# Working through an antibody interface on the N-terminal domain of a LprI-type lysozyme inhibitor, one mutation at a time

The most distinctive residue at this site is an asparagine, the last of a small cluster of them where a helix on the target gives way to a loop. It is polar and uncharged, and the antibody reaches it from several directions. The target is the N-terminal domain of a LprI-type lysozyme inhibitor from Pseudoalteromonas, and the binder is an antibody Fv. No one measured binding for anything below: the structures and the outcomes are all computed.

Target: MMLSIFLIASLSADFHLAGKTSAGLILCENLNNKATLEKIKEYSKLYNELNSYLSSELESNSDLSNRFYSAQVDFINSFENADKDKSLDESLLTTEKCQIHINKANQLIKKFQ

Starting antibody, heavy and light chains: VH: EVQLVQSGAEVKKPGASVKVSCKASGYTFTSYRIYWVRQAPGQGLEWIGEINPGDDYTNFNEKFKSRATLTVDTSTSTAYLELSSLRSEDTAVYYCARGFSLAYWGQGTLVTVSS VL: DIQMTQSPSSLSASVGDRVTITCKASQNFFLLFAWFQQKPGKAPKGLIRSASELESGVPSRFSGSGSGTDFTLTISSLQPEDFATYYCQQRHQRILTFGQGTKVEIK

Modelled complex:
């Protein structure tokens, strides 16, 4: 019972990070103008791989699914201009942030294998 | 207040070109992409392409890539769509829209292509 | 090529009705999914971004949800100003695709 509770809490944090990371990859795919074609394909590939490893839990576990999708929305909203029209400020995406998302995706994929 | 004001209606013959302008105000022009979308009479919305005024990055729907040109003039905060080799099926209202979510739209420009 | 199947193409409803419009995408891109409203002679207006986030000034009777490749726009209690055409929109690998539209008419 205690081990199951600890495992559930650890898995919840992983799905939150996976949600944030997948949102970052999709923003990079669409908005990193400096990305090469190979980099754009890498963002898309990692997004698909990460979702593939999580798909059964996302379909069958509403708590993990909610954590994943809430993290996606929260991450995108972190780029909003709160003092103006609340539009996504597209100038805030950087190649360095995109590399961080790649690294986190690879770490998560390795963990979920 | 974010505003996108487009140029007036155009009547063109097949084979000609048209250039539609979209003047932006109320925000930092170089911080948000401009999207171009058209709508033929009685039809749905069709994406043409996008331009990032900050670095002139462009991206097009393959259907239009050989005939469409997107440009900006940052000194006047104006975006332009030029469509060449016009055909009757290019008759549509042409819209510009701002930003990733396409939250702000111009009023539209009717382009009529007829012989 | 991303293909979007929006249904129904039209519906008739009365004020106060609950209205549901669906859109089936070719891939699961929940974050890059949006809904637009268009009234005759007007430019489209953004309603929902990221599948479920209401745009500024949009009444709370509008809601969006998504699961896998199936996305839904719901109007919980239809008002007279809601009679319009609704479009879903998705992005995939920098390609924007709109659904064909759903016309909501007065019954």

Numbering is sequential along each chain shown, not an antibody scheme. H: and L: mark antibody residues; anything without a prefix belongs to the target.

That asparagine is N33. In the starting model, H:R33 and H:D55 hydrogen-bonded to it and H:Y57 packed against it. Nearby, H:F100 covered L27, L31 and L88, while H:R98 paired with the acidic D85. On the light chain, L:R94 gripped the helix end around E29, N30 and N32, L:L31 sat on A23, Q72 and I76, and L:R49 formed a salt bridge with E80. Each variant below was built on the current lead, which at first was this starting design.

## L:F29->I

L:F29 is in CDR-L1, where its ring packed on I26 and Y47. The mutation swapped an aromatic side chain for a smaller aliphatic one.

Scored L:F29->I. Predicted verdict: neutral. The current lead stayed as it was.

The isoleucine made no lasting contact with the target. The phenylalanine's packing was probably worth little to begin with.

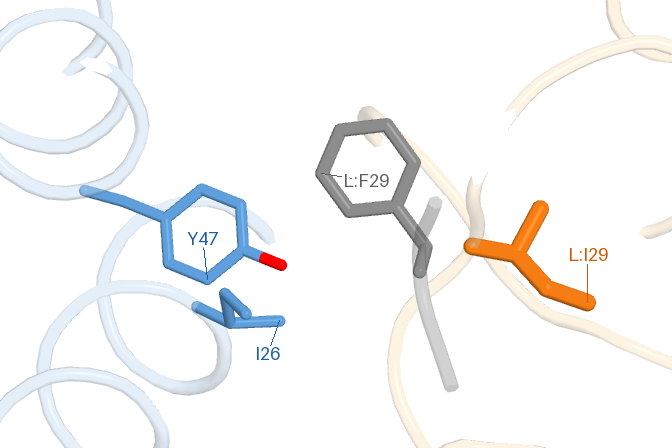
L:F29->I with target residues I26 and Y47; the old side chain is gray, the new one orange and the target blue. Only one of the repeated predictions is pictured each time, with dashes for its possible hydrogen bonds; some don't hold up in repeat predictions, and the text doesn't count them.

## L:L32->F

L:L32, also in CDR-L1, packed on I26. Phenylalanine is still hydrophobic, but bulkier.

In the L:L32->F variant, the modelled interaction with the target was weakened, and the mutation was not kept.

The new ring touched more of the target (I26, L27, N30 and I76), and H:N52 picked up a hydrogen bond to E90. The whole pose shifted, though. A likely reading is that the larger ring could only be housed by moving the antibody, at a cost the added packing didn't cover.

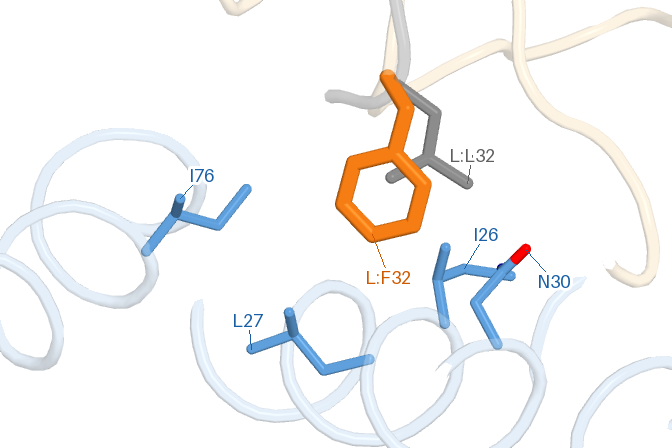
L:L32->F with target residues I26, L27, N30 and I76.

## L:R94->L

L:R94, in CDR-L3, was one of the busiest residues in the interface. Its side chain hydrogen-bonded to the backbone of E29 and N32 and packed on E29, N30 and I40, while its own backbone hydrogen-bonded to N30. Leucine is hydrophobic and can't hydrogen-bond through its side chain.

With L:R94->L in place, predicted binding was weaker than for the current lead, which therefore carried on unchanged.

Only packing on N30 remained. The lost hydrogen bonds are the probable cause.

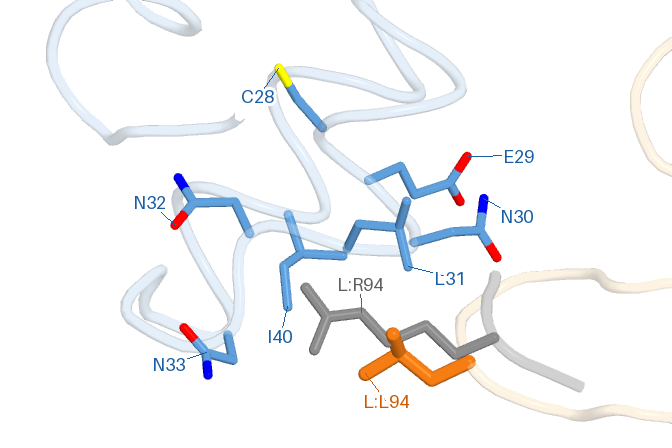
L:R94->L with target residues C28, E29, N30, L31, N32, N33 and I40.

## H:S31->A

H:S31 is in CDR-H1, where it made only marginal contact with E90 and S91. Alanine removes its hydroxyl.

Upon H:S31->A, the complex was predicted to form as readily as before. The current lead was kept.

The alanine sat loosely near K86, S87, L88 and D89 instead. The serine had no firm contact to lose, which fits the flat result.

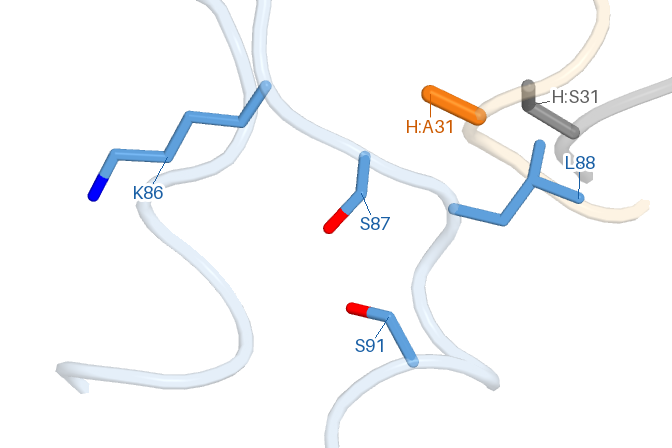
H:S31->A with target residues K86, S87, L88 and S91.

## L:R91->E

L:R91, in CDR-L3, came close to N30 without engaging it firmly. Glutamate reverses the charge.

Scored L:R91->E. Predicted verdict: loss. The arginine stayed in the lead.

The new side chain did pack on N30, and there were small gains elsewhere: H:Y32 on S87, L:F30 on Q72 and L:L32 on N30. So the contacts alone don't account for the loss. One possibility is that the glutamate's charge was set against a neutral asparagine with no partner to offset it.

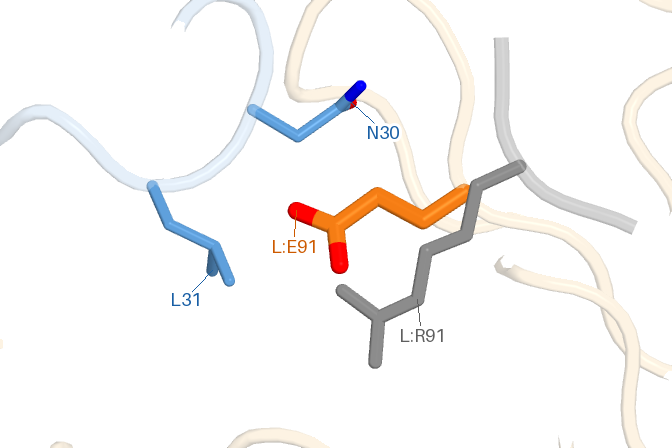
L:R91->E with target residues N30 and L31.

## L:L31->Y + L:R94->E

This variant changed two light-chain positions. L:L31, in CDR-L1, packed on A23, Q72 and I76, and L:R94 held the helix end as described above. The first mutation brought in a large aromatic side chain with a hydroxyl; the second replaced a positive charge with a negative one.

In the L:L31->Y + L:R94->E variant, the interaction with the target was predicted to be greatly weakened, so neither mutation was carried forward.

The model couldn't place this complex reliably, so there are no new contacts worth reading. Losing the arginine may well have hurt, but the two mutations were never separated, and the tyrosine could share the blame.

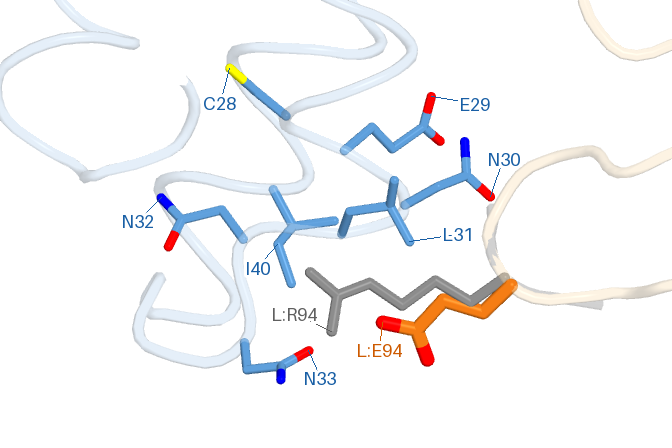
L:R94->E with target residues C28, E29, N30, L31, N32, N33 and I40.

## L:R94->Y

Here position 94 changed alone, again from the arginine bound to E29, N30, N32 and I40. Tyrosine is large and can hydrogen-bond, but carries no positive charge.

With L:R94->Y in place, modelled binding was weaker than for the current lead, and the arginine was retained.

The tyrosine packed only on I40. Some neighbors compensated: L:L32 packed on N30, and L:Q93 hydrogen-bonded to E29 and, through its backbone, to N30. L:F29 lost Y47. As with leucine, the arginine's hydrogen bonds were gone, and that probably outweighed the rest.

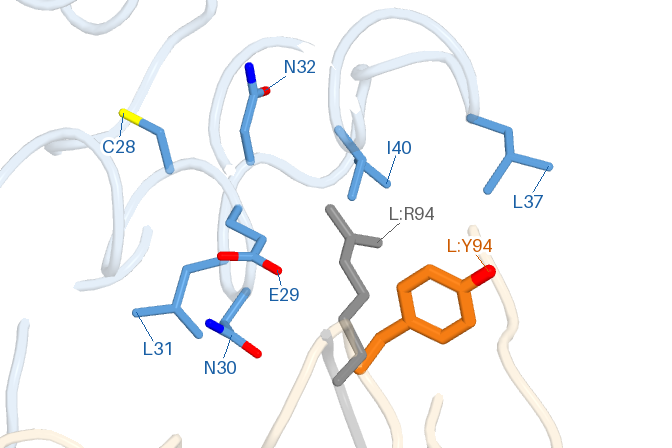
L:R94->Y with target residues C28, E29, N30, L31, N32, L37 and I40.

## H:N52->S

H:N52, in CDR-H2, sat near N33 with little real contact. Serine is shorter but still polar.

Upon H:N52->S, the complex was predicted to form more readily. This variant became the current lead.

The serine hydrogen-bonded to N33, where the asparagine had not. That new bond is the simplest explanation.

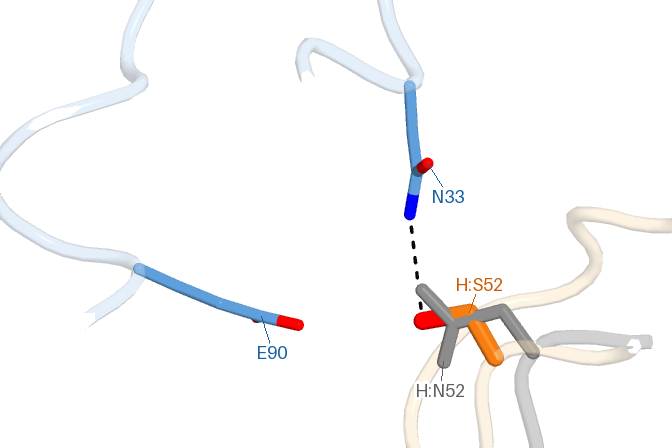
H:N52->S with target residues N33 and E90.

## H:S101->D + L:F29->N

This pair touched both chains. H:S101, in CDR-H3, had no steady contact with the target. Neither did L:F29, whose earlier packing was absent from the model of the new lead. One mutation added a negative charge, and the other swapped an aromatic ring for a small polar side chain.

Scored H:S101->D + L:F29->N. Predicted verdict: a large gain. Both mutations went into the current lead.

The direct contacts were thin. H:D101 grazed S87, and L:N29 grazed I26 and N30. Elsewhere, L:R91 gained a hydrogen bond to the backbone of N30, while H:F100 lost its packing on L27. That doesn't explain a gain of this size, and the pair can't be split on this evidence.

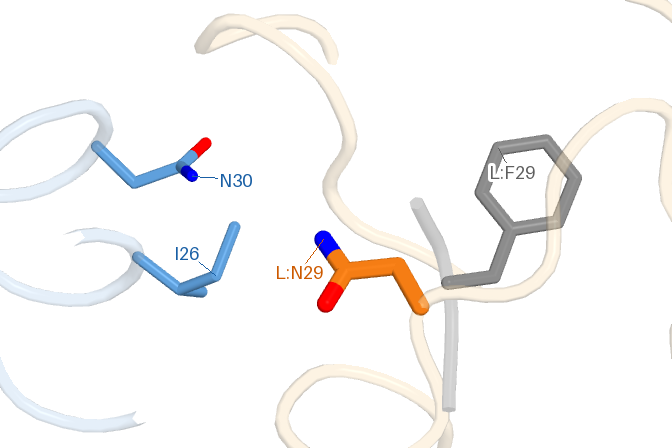
L:F29->N with target residues I26 and N30.

## L:R91->L

By now L:R91 was properly engaged, hydrogen-bonding to N30 through both that residue's backbone and its side chain, and packing on N30 and L31. Leucine gives up the charge and the hydrogen bonds.

In the L:R91->L variant, the predicted interaction with the target was strengthened, and the leucine joined the current lead.

It kept only the packing on N30. Meanwhile H:D101 now hydrogen-bonded to the backbone of L88 and packed on it, and L:F30 reached V73. A cautious reading is that an uncharged side chain suits this spot: neither the arginine nor the glutamate tried earlier had a recorded charge partner here.

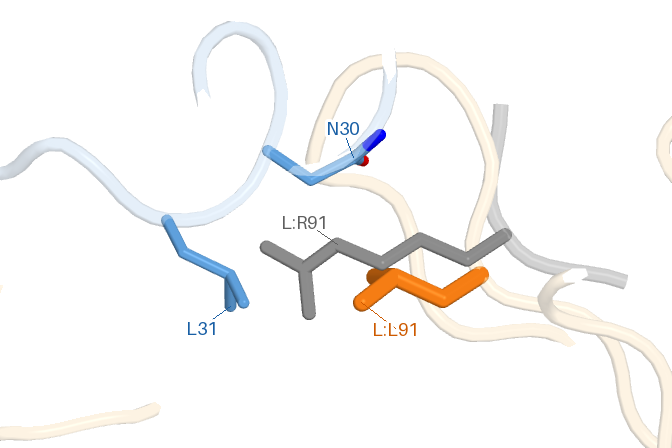
L:R91->L with target residues N30 and L31.

## H:G99->P + H:F100->L

These neighbors are both in CDR-H3. H:G99 only brushed E90. H:F100 packed on L27, L31, I76, L88 and E90, and its backbone hydrogen-bonded to E90. The mutations put a rigid proline beside a smaller, non-aromatic leucine.

With H:G99->P + H:F100->L in place, predicted binding was far weaker than for the current lead, and both were discarded.

The leucine reached only L31 and L88. The proline's backbone hydrogen-bonded to S87, H:Y32 packed on S87, and H:R98 formed a salt bridge with D85. Against that, H:D101 lost L88 and H:Y104 lost its hydrogen bond to D85. The smaller hydrophobic surface at position 100 probably contributed, but the proline's share is unknown.

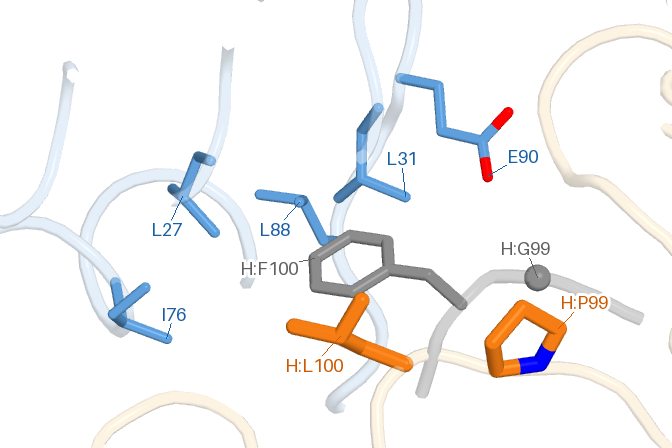
H:G99->P + H:F100->L with target residues L27, L31, I76, L88 and E90.

## H:R33->K

H:R33, in CDR-H1, hydrogen-bonded to the backbone of L31 and to N33, formed a salt bridge with E90, and packed on L31 and E90. Its own backbone also hydrogen-bonded to E90. Lysine keeps the positive charge but has a simpler end group.

Upon H:R33->K, the complex was predicted to form less readily. The arginine stayed.

The lysine kept N33, the packing on L31 and the backbone bond to E90. It lost the salt bridge and the bond to the L31 backbone, and H:Y32 lost its hydrogen bond to N81. Arginine can make more hydrogen bonds at once than lysine, which likely matters here.

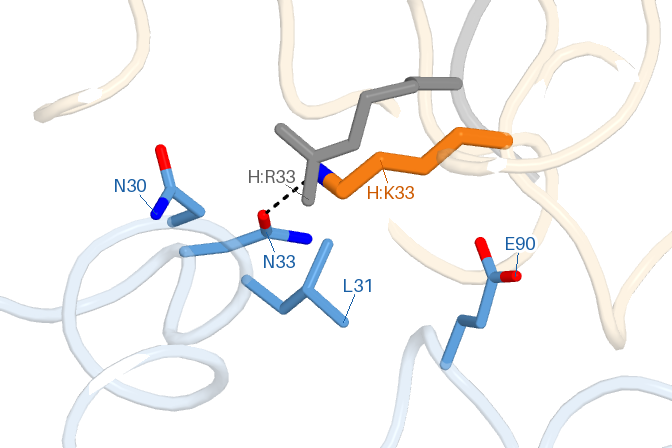
H:R33->K with target residues N30, L31, N33 and E90.

## H:D101->N

H:D101 was now hydrogen-bonded to the backbone of L88 and packed on it. Asparagine is nearly the same size but neutral.

Scored H:D101->N. Predicted verdict: loss. The aspartate was kept.

The asparagine turned to E80 instead, and the pose shifted. H:F100 gained F79 and L:N29 gained I26, but H:Y32 lost N81 and D89, and H:R98 lost S87. Removing the charge seems to have cost the L88 contact, and those other losses came with it.

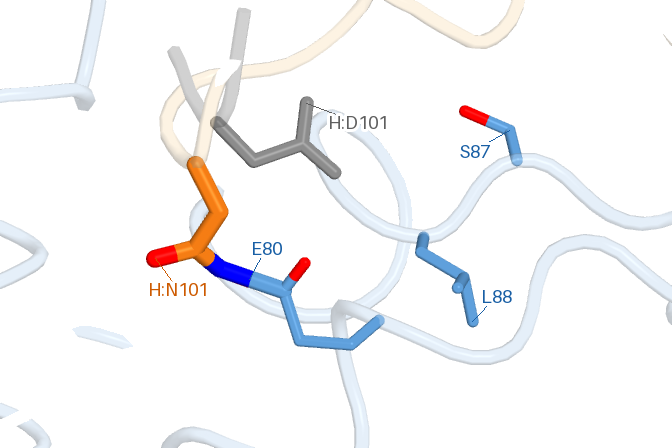
H:D101->N with target residues E80, S87 and L88.

## H:S52->D

This returned to CDR-H2, where H:S52 hydrogen-bonded to N33. Aspartate is also polar, but negatively charged.

In the H:S52->D variant, the interaction with the target was preserved, according to the prediction. Serine remained in the lead.

The aspartate kept the bond to N33, and L:L31 gained packing on I26. The new charge also sat close to the like-charged E90, which may have offset any benefit.

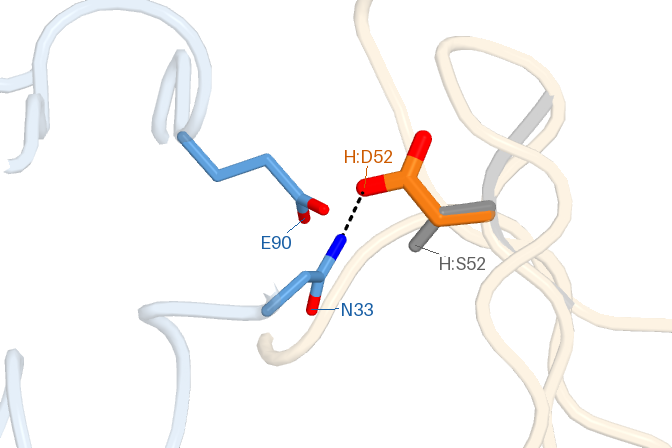
H:S52->D with target residues N33 and E90.

## L:L54->T

L:L54, in CDR-L2, had no steady contact with the target. Threonine is smaller and more polar.

With L:L54->T in place, predicted binding was about the same as for the current lead, which was left alone.

The backbone at this position gained a hydrogen bond to K86. By itself, that bond apparently added little.

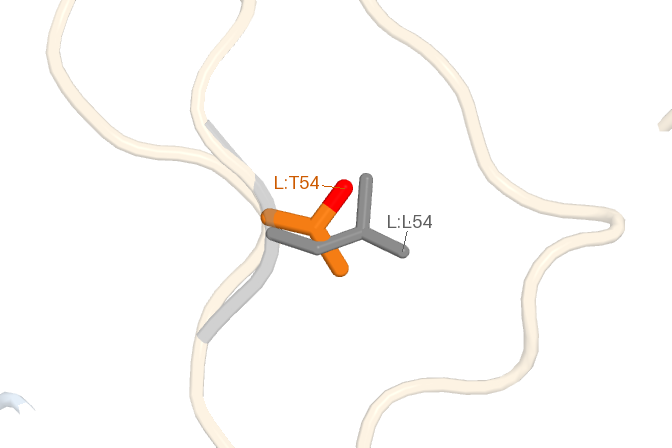
L:L54->T, with no target residue close enough to be drawn.

## H:D55->K

H:D55, in CDR-H2, hydrogen-bonded to N33. Lysine is longer and reverses the charge.

Upon H:D55->K, the complex was predicted to form far less readily, and the aspartate was retained.

The lysine left N33 and formed a salt bridge with E90, while the backbone of H:R33 lost its hydrogen bond to that same glutamate. A second positive charge probably competed with H:R33 there.

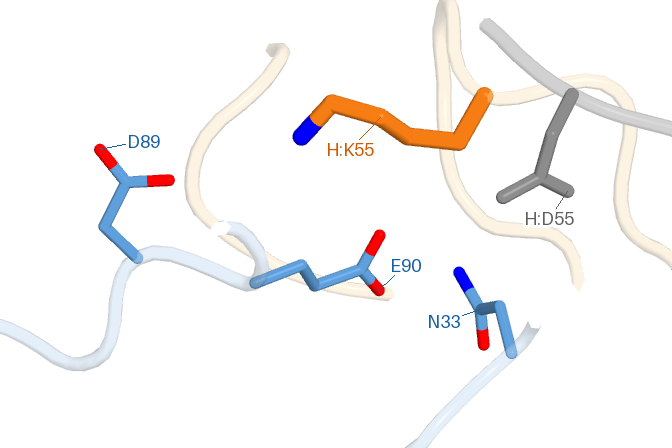
H:D55->K with target residues N33, D89 and E90.

## H:G99->Y + L:L54->I

H:G99 still only brushed E90, and L:L54 still touched nothing steadily. The mutations placed a large aromatic side chain in CDR-H3 and made a conservative aliphatic swap in CDR-L2.

Scored H:G99->Y + L:L54->I. Predicted verdict: a large loss. Neither was adopted.

The tyrosine packed on L31, the isoleucine still touched nothing, and the pose shifted. H:G26, H:Y27 and H:T28 moved onto K86, while H:Y32 lost N81 and D89 and the backbone of H:R33 lost E90. The tyrosine's bulk is the likelier culprit, though the two were not tested apart.

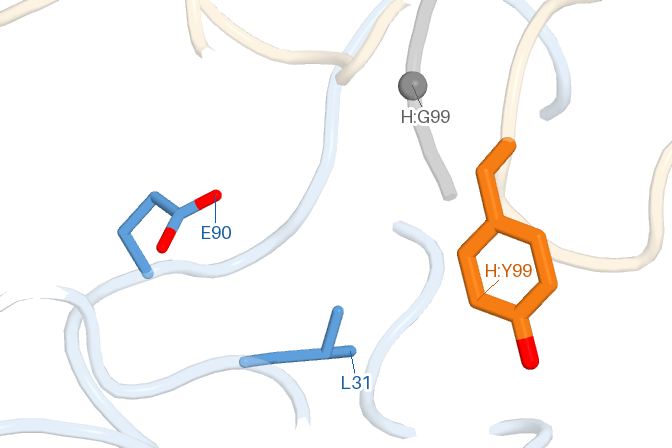
H:G99->Y with target residues L31 and E90.

## The design at the end

The overall best was the L:R91->L variant, which carries H:N52->S, H:S101->D, L:F29->N and L:R91->L. It was predicted to bind far better than the starting antibody, with a confidently modelled interface.

Final antibody, heavy and light chains: VH: EVQLVQSGAEVKKPGASVKVSCKASGYTFTSYRIYWVRQAPGQGLEWIGEISPGDDYTNFNEKFKSRATLTVDTSTSTAYLELSSLRSEDTAVYYCARGFDLAYWGQGTLVTVSS VL: DIQMTQSPSSLSASVGDRVTITCKASQNNFLLFAWFQQKPGKAPKGLIRSASELESGVPSRFSGSGSGTDFTLTISSLQPEDFATYYCQQLHQRILTFGQGTKVEIK

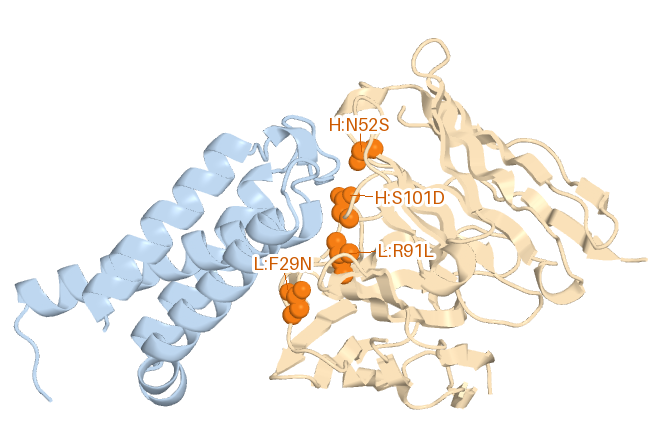
The whole final complex, with the target in pale blue, the binder in pale orange and the side chains that differ from the start as orange spheres.

## What this target wants from a binder

The predictions favor arginine at H:33, where it ties together L31, N33 and E90; even lysine fell short. They also favor arginine at L:94 for the helix end, since leucine and tyrosine both gave up its hydrogen bonds.

Around N33, small or acidic polar side chains did well. Serine and aspartate were about equal at H:52, and aspartate beat lysine clearly at H:55. At H:101, aspartate was preferred to asparagine; its advantage over the original serine is less certain, because that change arrived with another.

The greasy patch formed by L27, L31, I76 and L88 appears to want a large aromatic at H:100, though the only test there also altered H:99. Glycine looks safest at H:99, with the same reservation. In the light chain, leucine suited L:32 better than phenylalanine, and L:91 next to N30 favored leucine over either charge tried.

What to avoid: extra positive charge crowding E90, unpaired charge beside N30, and bulk that forces the antibody to move. New contacts weren't a reliable guide either, as several variants gained some and were still predicted to bind less well.